Side-chain requirements for a minibinder against an XRE family regulator

The target is an XRE family transcriptional regulator from Hyphomicrobiales, possibly a single domain of it. The site offers a helical surface rich in alanine, interspersed with asparagine, glutamate and methionine and flanked by loops. Alanines give a partner little to grip, so a binder must fit closely over them while accommodating the polar and charged groups nearby. All structures and outcomes here are computed predictions, not measurements, and real binding may differ.

Target sequence: MTPEQCRAARGWLDWSQDNLASAAHVSLSTVRDFEKSRHVPIANNLAAMEAALEMQGIVFVDDGGTYGITYAKPEKEQGALDGIN

Starting binder sequence: SSDEEEYRAARAILRAQKAIMFKFLNGEMSKEEFIEAAIEIAKYGLKLNKEAGIHNFELFVMQFFEEARKRFGEKFDEEAGEKMFEEILEKAR

Computed backbone of the complex, before any changes:
């Protein structure tokens, strides 16, 4: 995930940097400094930020120097109780 | 590098957690199967890196509760969920 992809993914989800920081259990400054290309987060924090965005349906694309994001809309949301006890 | 290995391990753990979470919440995995798989993933993560393993487990719990609330609302038994994850972490340590 690049800073550009992170900003694009947040934009798609209508997420603030605070929303991403909370969802990934990282500091706001971790997200902000990454997106400004000031600092690459430690490995686990970068993975956590990516996972938080992927939980929402974001797919990161890197195709040999062409990269972006796509969104995998959930096929359907369950409207009634289904298998939870 | 060691950073790249840590990154790949964290990605694998977080993806495995998501996979079993969705299977369980979709009714495709039993509660017993989910608990056993969750313990194995947590054991692996804690063995590799204790601090990262705890962080990834905390994400797992938070993401599970958010998804369960989204799907089931008031029907989701949060107290039972809390007890389940406390047991998973205890058995993984």
């Amino acid at each position: 995930m690049t800073p550009e992809q992170c900003r694009a993914a947040r934009g798609w989800l209508d997420w603030s940097q605070d929303n991403l920081a909370s969802a990934a259990h990282v500091s706001l400054s971790t997200v902000r400094d990454f997106e400004k290309s000031r600092h690459v987060p430690i490995a686990n924090n970068l993975a956590a930020m990516e996972a938080a965005l992927e939980m929402q349906g974001i797919v990161f694309v890197d195709d040999g120097g062409t990269y972006g994001i796509t969104y995998a809309k959930p096929e359907k949301e369950q409207g009634a109780l289904d298998g939870i006890n | 590098s060691s950073d790249e290995e840590e990154y790949r391990a964290a990605r694998a753990i977080l993806r495995a957690q998501k996979a079993i979470m969705f299977k369980f919440l979709n009714g495709e995995m039993s509660k017993e199967e989910f608990i056993e798989a969750a313990i194995e993933i947590a054991k692996y993560g804690l063995k590799l890196n204790k601090e990262a393993g705890i962080h990834n487990f905390e994400l797992f719990v938070m993401q599970f509760f958010e998804e369960a609330r989204k799907r089931f609302g008031e029907k989701f038994d949060e107290e039972a969920g809390e007890k389940m994850f406390e047991e998973i972490l205890e058995k993984a340590r």

The 93-residue binder meets the site mainly through helices 1 and 3. Each trial mutates the working design, the best binder up to that point, which is initially the starting sequence.

Trial 1 is L14P+N26R, both in helix 1. Binder Leu14 rests on target Ala47 and Ala51, while Asn26 grazes target Gln78. Bottom line on the pair: much poorer predicted binding. No reliable bound arrangement emerges. Proline lacks the backbone NH that a helix needs and plausibly disrupts this one, although the mutations are not tested separately.

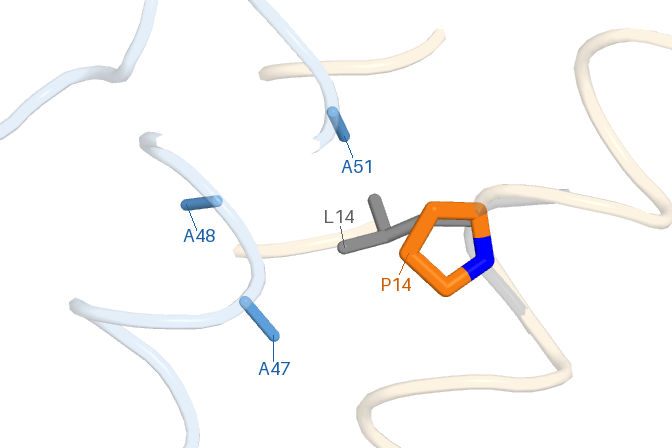
L14P overlaid on the earlier pose near target Ala47, Ala48 and Ala51, with the old side chain gray, the new one orange and target residues blue. Only one of the repeated predictions is pictured each time, with dashes for its possible hydrogen bonds; a bond that most other predictions lack is treated as absent in the text.

Trial 2, F72W, enlarges a helix 3 aromatic residue that lies against target Leu81. The short version: likely no change in binding. The tryptophan also reaches target Ala80 and Ile84, but extra contact with this possibly mobile tail seems to be worth little. Binder Phe72 stays.

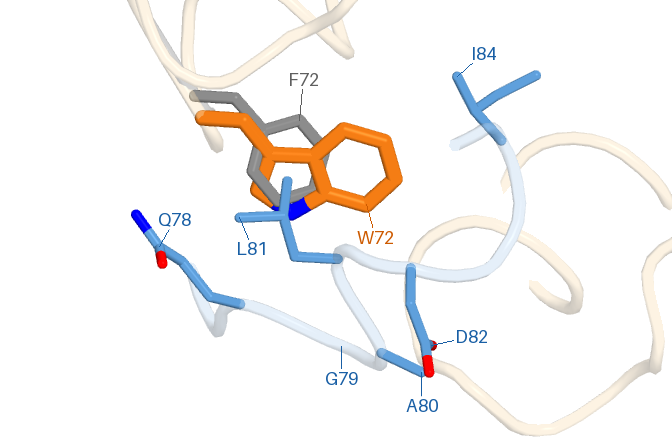
F72W beside target Ala80, Leu81 and Ile84.

Trial 3 is L25R+F72K. Binder Leu25, in helix 1, brushes target Gln78, and Phe72 contacts target Leu81. In the model, the pair renders the binder less sticky toward the target. Arg25 touches target Leu81 and makes backbone hydrogen bonds with Gly79 and Ala80, while Lys72 forms a salt bridge with target Asp82. Binder Met62, however, loses target Ala23. New bonds to the tail may not repay the loss of two hydrophobic side chains.

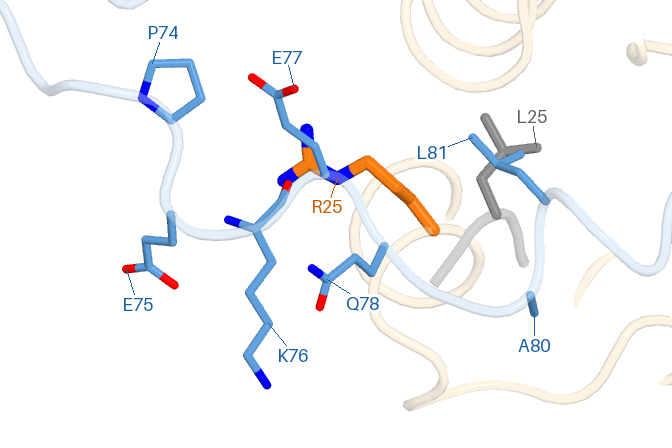
L25R near target Gln78, Ala80 and Leu81.

Trial 4, L59M, alters a helix 3 leucine seated on target Ala24, His25 and Ala48. Bottom line on L59M: far weaker predicted binding. Methionine keeps target His25 and Ala48 but loses Ala24, and binder Asn26 gains a hydrogen bond to target Glu75. Branched leucine probably fills this spot better than a longer, more flexible chain does.

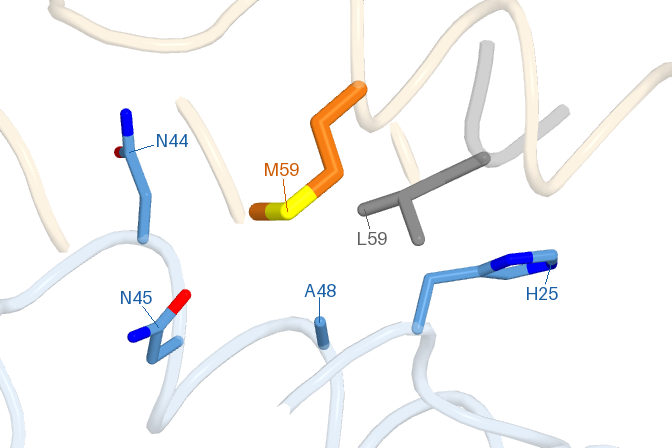
L59M, with the designs superimposed, near target His25, Asn44, Asn45 and Ala48.

Trial 5 is R11N+A52M. Binder Arg11, in helix 1, lies along target Ala47 and Glu50 and forms salt bridges with Glu50 and Glu54. Ala52, in helix 3, touches target Asn44. The short version: likely much worse binding. Asn11 hardly reaches the target. Met52 still meets target Asn44, but binder Ala10 loses that residue, and binder His55 loses its hydrogen bonds to target Asn44 and His25. Lost charge pairing, crowding around the asparagine, or both could be responsible.

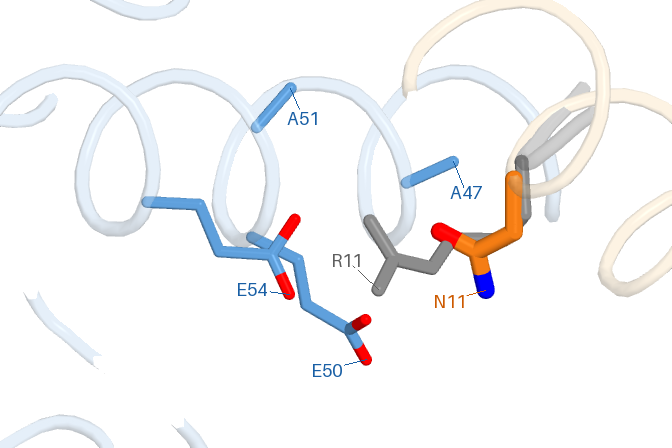
R11N near target Ala47, Glu50 and Glu54.

Trial 6, L59E, puts a carboxylate in place of the leucine that covers target Ala24, His25 and Ala48. The mutation is predicted to render the binder far less sticky. The model cannot settle on a complex. Burying a charge against alanines is probably costly, and together with the methionine result this suggests that the position needs both nonpolar character and a particular shape.

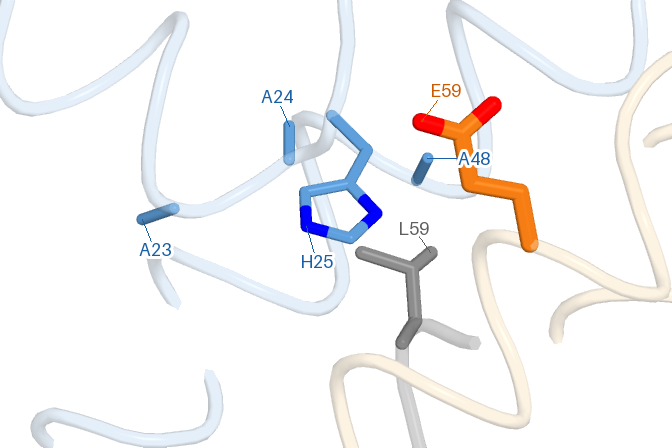
L59E overlaid on the earlier pose near target Ala24, His25 and Ala48.

Trial 7, K18Y, replaces a helix 1 lysine that hydrogen-bonds to the backbone of target Glu54 and leans on Met55. Bottom line on K18Y: a large drop in predicted binding. The binder docks differently, with Tyr18 against target Asn44, Ala47 and Ala48. A rigid, neutral ring apparently cannot stand in for a flexible, positive side chain at the end of the target helix.

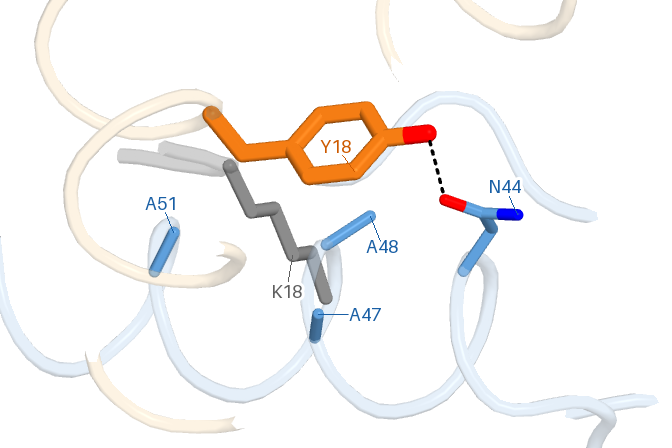
K18Y, with the designs superimposed, near target Asn44, Ala47 and Ala48.

Trial 8 is F72K+K75I. Binder Phe72 contacts target Leu81, which Lys75, in the loop after helix 3, only skims. The short version: likely no change in binding. Neither new residue holds a lasting contact, so the phenylalanine's grip on the tail appears dispensable. This points to L25R as the likelier liability in trial 3, without proving it. The pair is not retained.

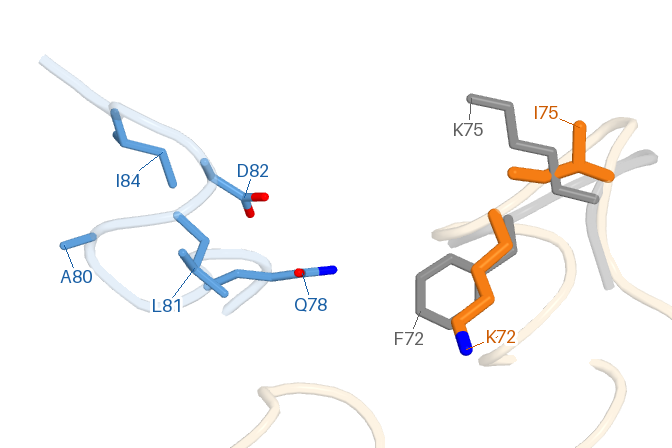
F72K+K75I near target Ala80, Leu81, Asp82 and Ile84.

Trial 9 is R11Y+Q63R. Binder Arg11 pairs with target Glu50 and Glu54, and Gln63, in helix 3, lies against target Met55. In the model, these mutations leave the binder far less sticky. No dependable pose is found. Tyrosine cannot form the salt bridges, and arginine brings a charge to a nonpolar contact, so either might be at fault.

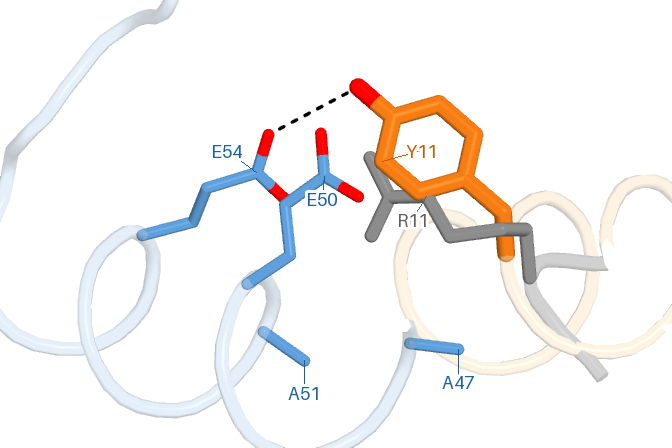
R11Y near target Ala47, Glu50 and Glu54.

Trial 10, H55A+L59V, shrinks two helix 3 residues. Binder His55 hydrogen-bonds to target Asn44 and the backbone of His25, and Leu59 covers target Ala24, His25 and Ala48. Bottom line on the pair: poorer predicted binding. Ala55 only grazes target Asn44, and Val59 only grazes Ala48. Binder Arg11 also loses its salt bridges, although Arg15 gains one with target Glu50. The shorter side chains probably leave this patch underfilled.

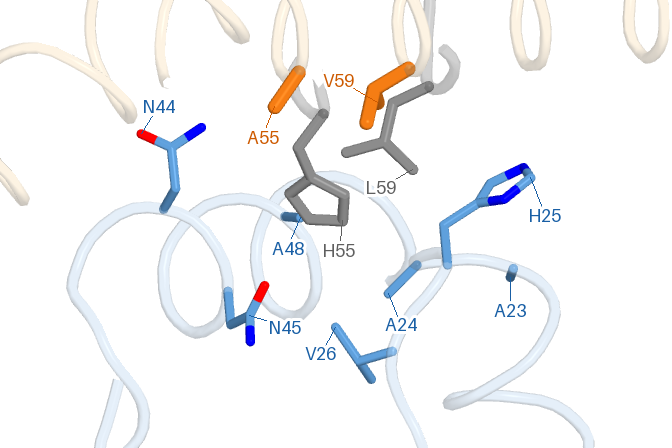
H55A+L59V near target Ala24, His25, Asn44 and Ala48.

Trial 11, K18R+K75R, exchanges two lysines for arginine. Binder Lys18 contacts target Met55 and the Glu54 backbone, while Lys75 lightly touches target Leu81. The short version: likely better binding. Arg18 lies along target Glu54 and Met55 and forms a salt bridge with Glu54, as binder Arg11 gives up its own bridge to that residue. Arg75 settles against target Leu81, and binder Glu67 reaches target Met55. Arginine's reach and broad charged group plausibly suit the glutamate, but the credit cannot be divided. Both mutations enter the working design.

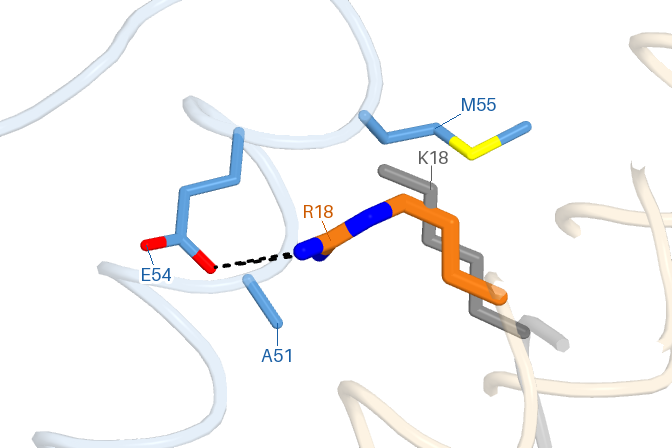
K18R beside target Ala51, Glu54 and Met55.

Trial 12 is H55M. In the working design, binder His55 rests on target His25 and hydrogen-bonds to Asn44 and to the backbone at Ala24 and His25. The mutation is predicted to render the binder no more or less sticky. The methionine only brushes target Asn44 and Asn45, and binder Ala52 loses target Asn44. The histidine's hydrogen bonds thus seem to add little, which suggests that L59V may have mattered more in trial 10. The histidine stays.

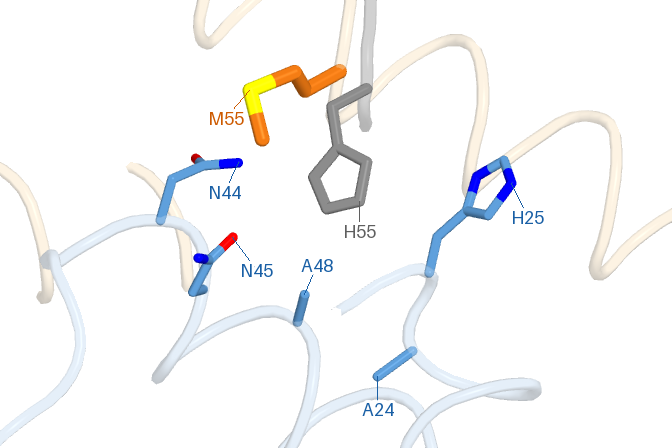
H55M near target Ala24, His25, Asn44 and Asn45.

Trial 13 is A10F+D77S. Binder Ala10, in helix 1, sits against target Asn44, and the loop residue Asp77 makes faint contact with target Ile84 and Asn85. Bottom line on the pair: much poorer predicted binding. The model gives no trustworthy complex. A phenyl ring could crowd the space that alanine occupies, but this trial cannot separate that from the loop change.

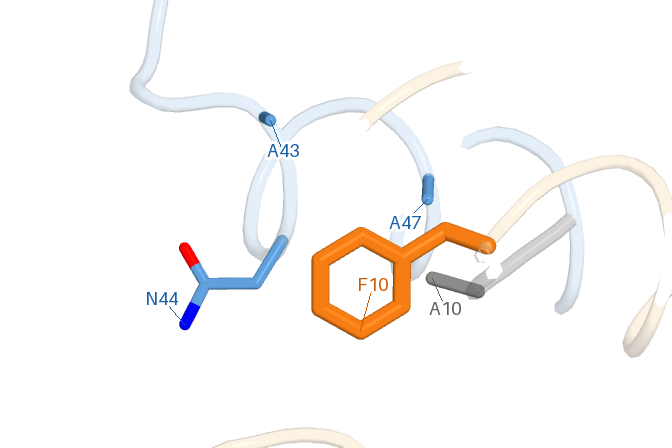
A10F near target Ala43, Asn44 and Ala47.

Trial 14, N26A, trims a helix 1 asparagine that skims target Glu77 and Gly79. The short version: likely no change in binding. The alanine makes no persistent contact, and binder Lys31 and Arg75 lose target Gly83 and Leu81, respectively. Contacts with the tail again seem to count for little, and the mutation is set aside.

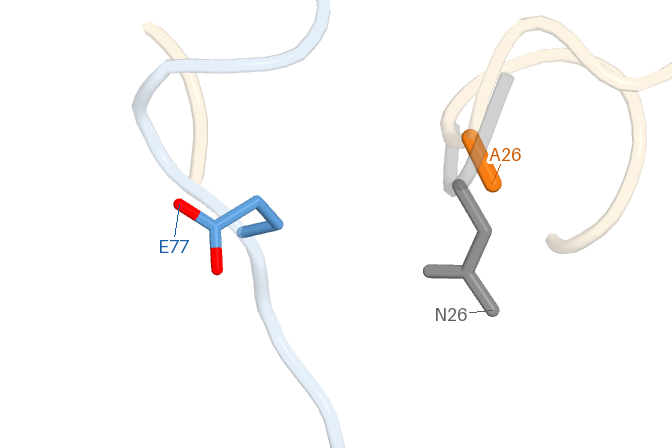
N26A near target Glu77.

Trial 15, D3Y, changes an aspartate at the start of helix 1 that scarcely reaches target Ala43. In the model, D3Y renders the binder stickier toward the target. Tyr3 lies across target Val40, Ile42 and Ala43 and hydrogen-bonds to the backbone of Pro41, while binder Tyr7 gives up target Ala43. The ring probably helps by covering a nonpolar patch that aspartate leaves open, and the hydrogen bond may hold it in place. D3Y joins the working design.

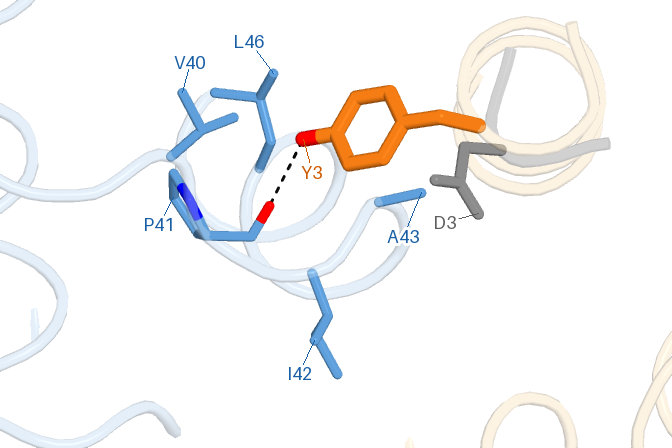
D3Y beside target Val40, Pro41, Ile42 and Ala43.

Trial 16 is R11K+D77S. Binder Arg11 now only brushes target Ala47 and Glu50, and Asp77 has no stable target contact. Bottom line on the pair: far weaker predicted binding. Lys11 lies against both of those target residues and forms a salt bridge with Glu50, but the pose shifts. Binder Phe22 loses target Met55, and binder Ala52 loses target Asn44. A new salt bridge evidently does not guarantee a better complex, and either mutation could cause the shift.

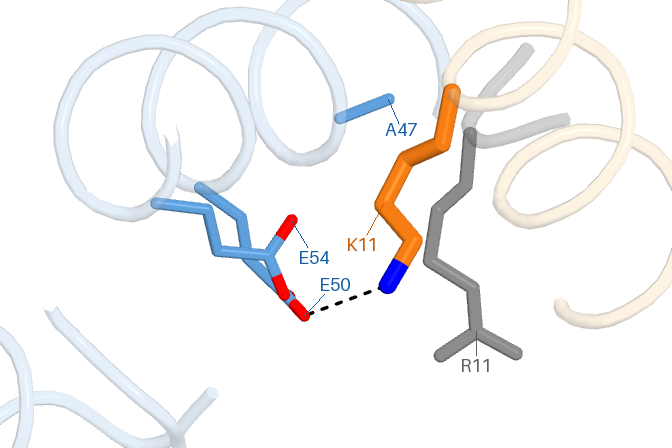
R11K near target Ala47, Glu50 and Glu54.

Trial 17 is A10F+Q63L. Binder Ala10 touches target Asn44, and Gln63 touches target Met55. The short version: likely worse binding. Both replacements keep those partners, but binder Asn56 loses its hydrogen bond to target Asn44, and binder Glu67 loses target Met55. The larger ring may disturb the polar contacts around the asparagine, consistent with trial 13, although A10F is not isolated in either case.

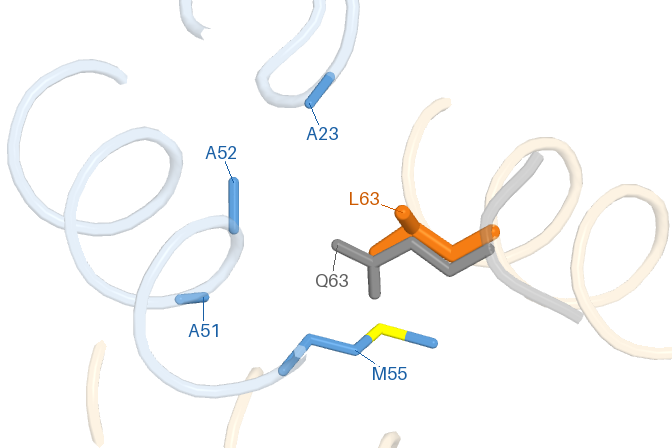
Q63L near target Ala23, Ala51, Ala52 and Met55.

Trial 18 is D77S alone, at a binder loop position with no sustained target contact. The mutation is predicted to render the binder far less sticky. Ser77 makes no lasting contact either, yet the pose shifts, with binder Met21 losing target Met55 and binder Ala52 losing target Asn44. Direct contacts do not explain this; the aspartate may stabilize the binder's own loop. D77S could therefore account for the losses in trials 13 and 16, which say little about A10F or R11K.

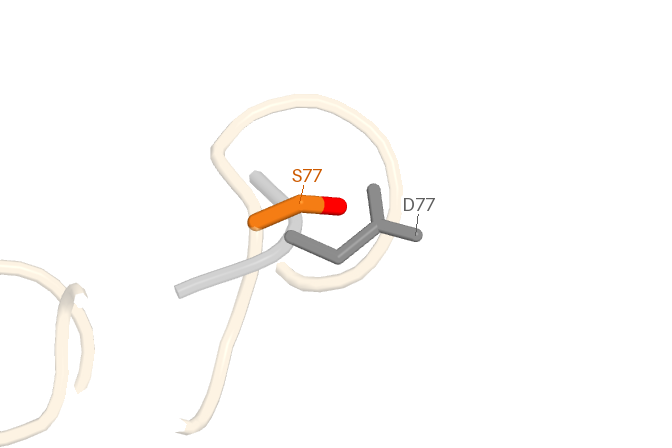
D77S, with the designs superimposed and no target residue close enough to be drawn.

Trial 19, M84I, changes a helix 4 methionine that has no regular contact with the target. Bottom line on M84I: much poorer predicted binding. The isoleucine also stays clear of the target. Binder Arg18 gains a hydrogen bond to the target Glu54 backbone, and binder Glu67 loses target Met55. These small changes do not explain the result, but a beta-branched residue may upset the binder's helix or core.

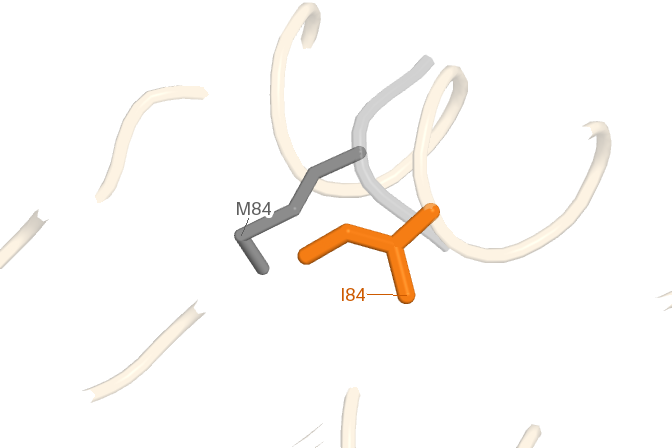
M84I, with the designs superimposed and no target residue near enough to appear.

The best design overall is that of trial 15, carrying D3Y+K18R+K75R. It is predicted to bind far better than the starting design, and its interface is modelled with confidence.

Final binder sequence: SSYEEEYRAARAILRAQRAIMFKFLNGEMSKEEFIEAAIEIAKYGLKLNKEAGIHNFELFVMQFFEEARKRFGERFDEEAGEKMFEEILEKAR

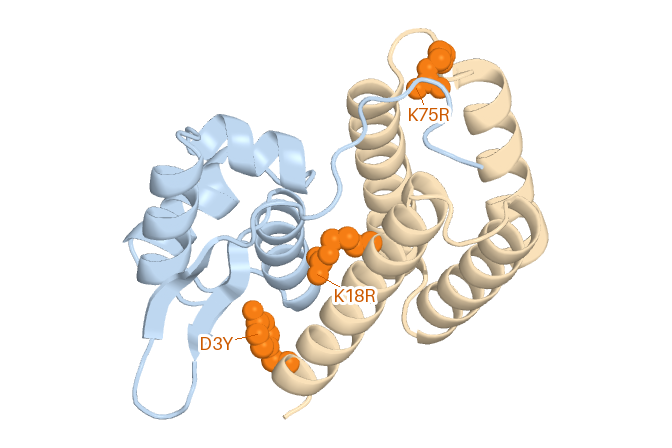
The whole final complex, with the target pale blue, the binder pale orange and the side chains that differ from the start as orange spheres.

The predictions favor a binder that covers the target's alanines with closely fitting nonpolar side chains. Leucine at binder position 59, over target Ala24, His25 and Ala48, is the clearest case, since methionine and glutamate both fare badly. Binder Leu14 plays a similar part over target Ala47 and Ala51, and Met21 and Phe22 cover target Met55. At position 3, the predictions favor tyrosine, which extends the interface onto target residues 40 to 43.

The acidic part of the site appears to want long, positive side chains, with binder Arg15 and Arg18 meeting target Glu54, while binder Tyr7 hydrogen-bonds to target Glu50. The support for Arg18 is shared with Arg75. Around target Asn44, the results lean toward keeping binder Ala10 and Ala52 small, although that evidence comes only from paired mutations. Binder positions 26, 55 and 72 tolerate some change.

The predictions argue against tyrosine at binder position 18 and, less directly, against proline within helix 1 or a neutral residue at position 11. They give little reward for contacts with the target's tail alone. They also favor keeping binder Asp77 and Met84, which make no steady contact with the target but may support the fold that presents the interface.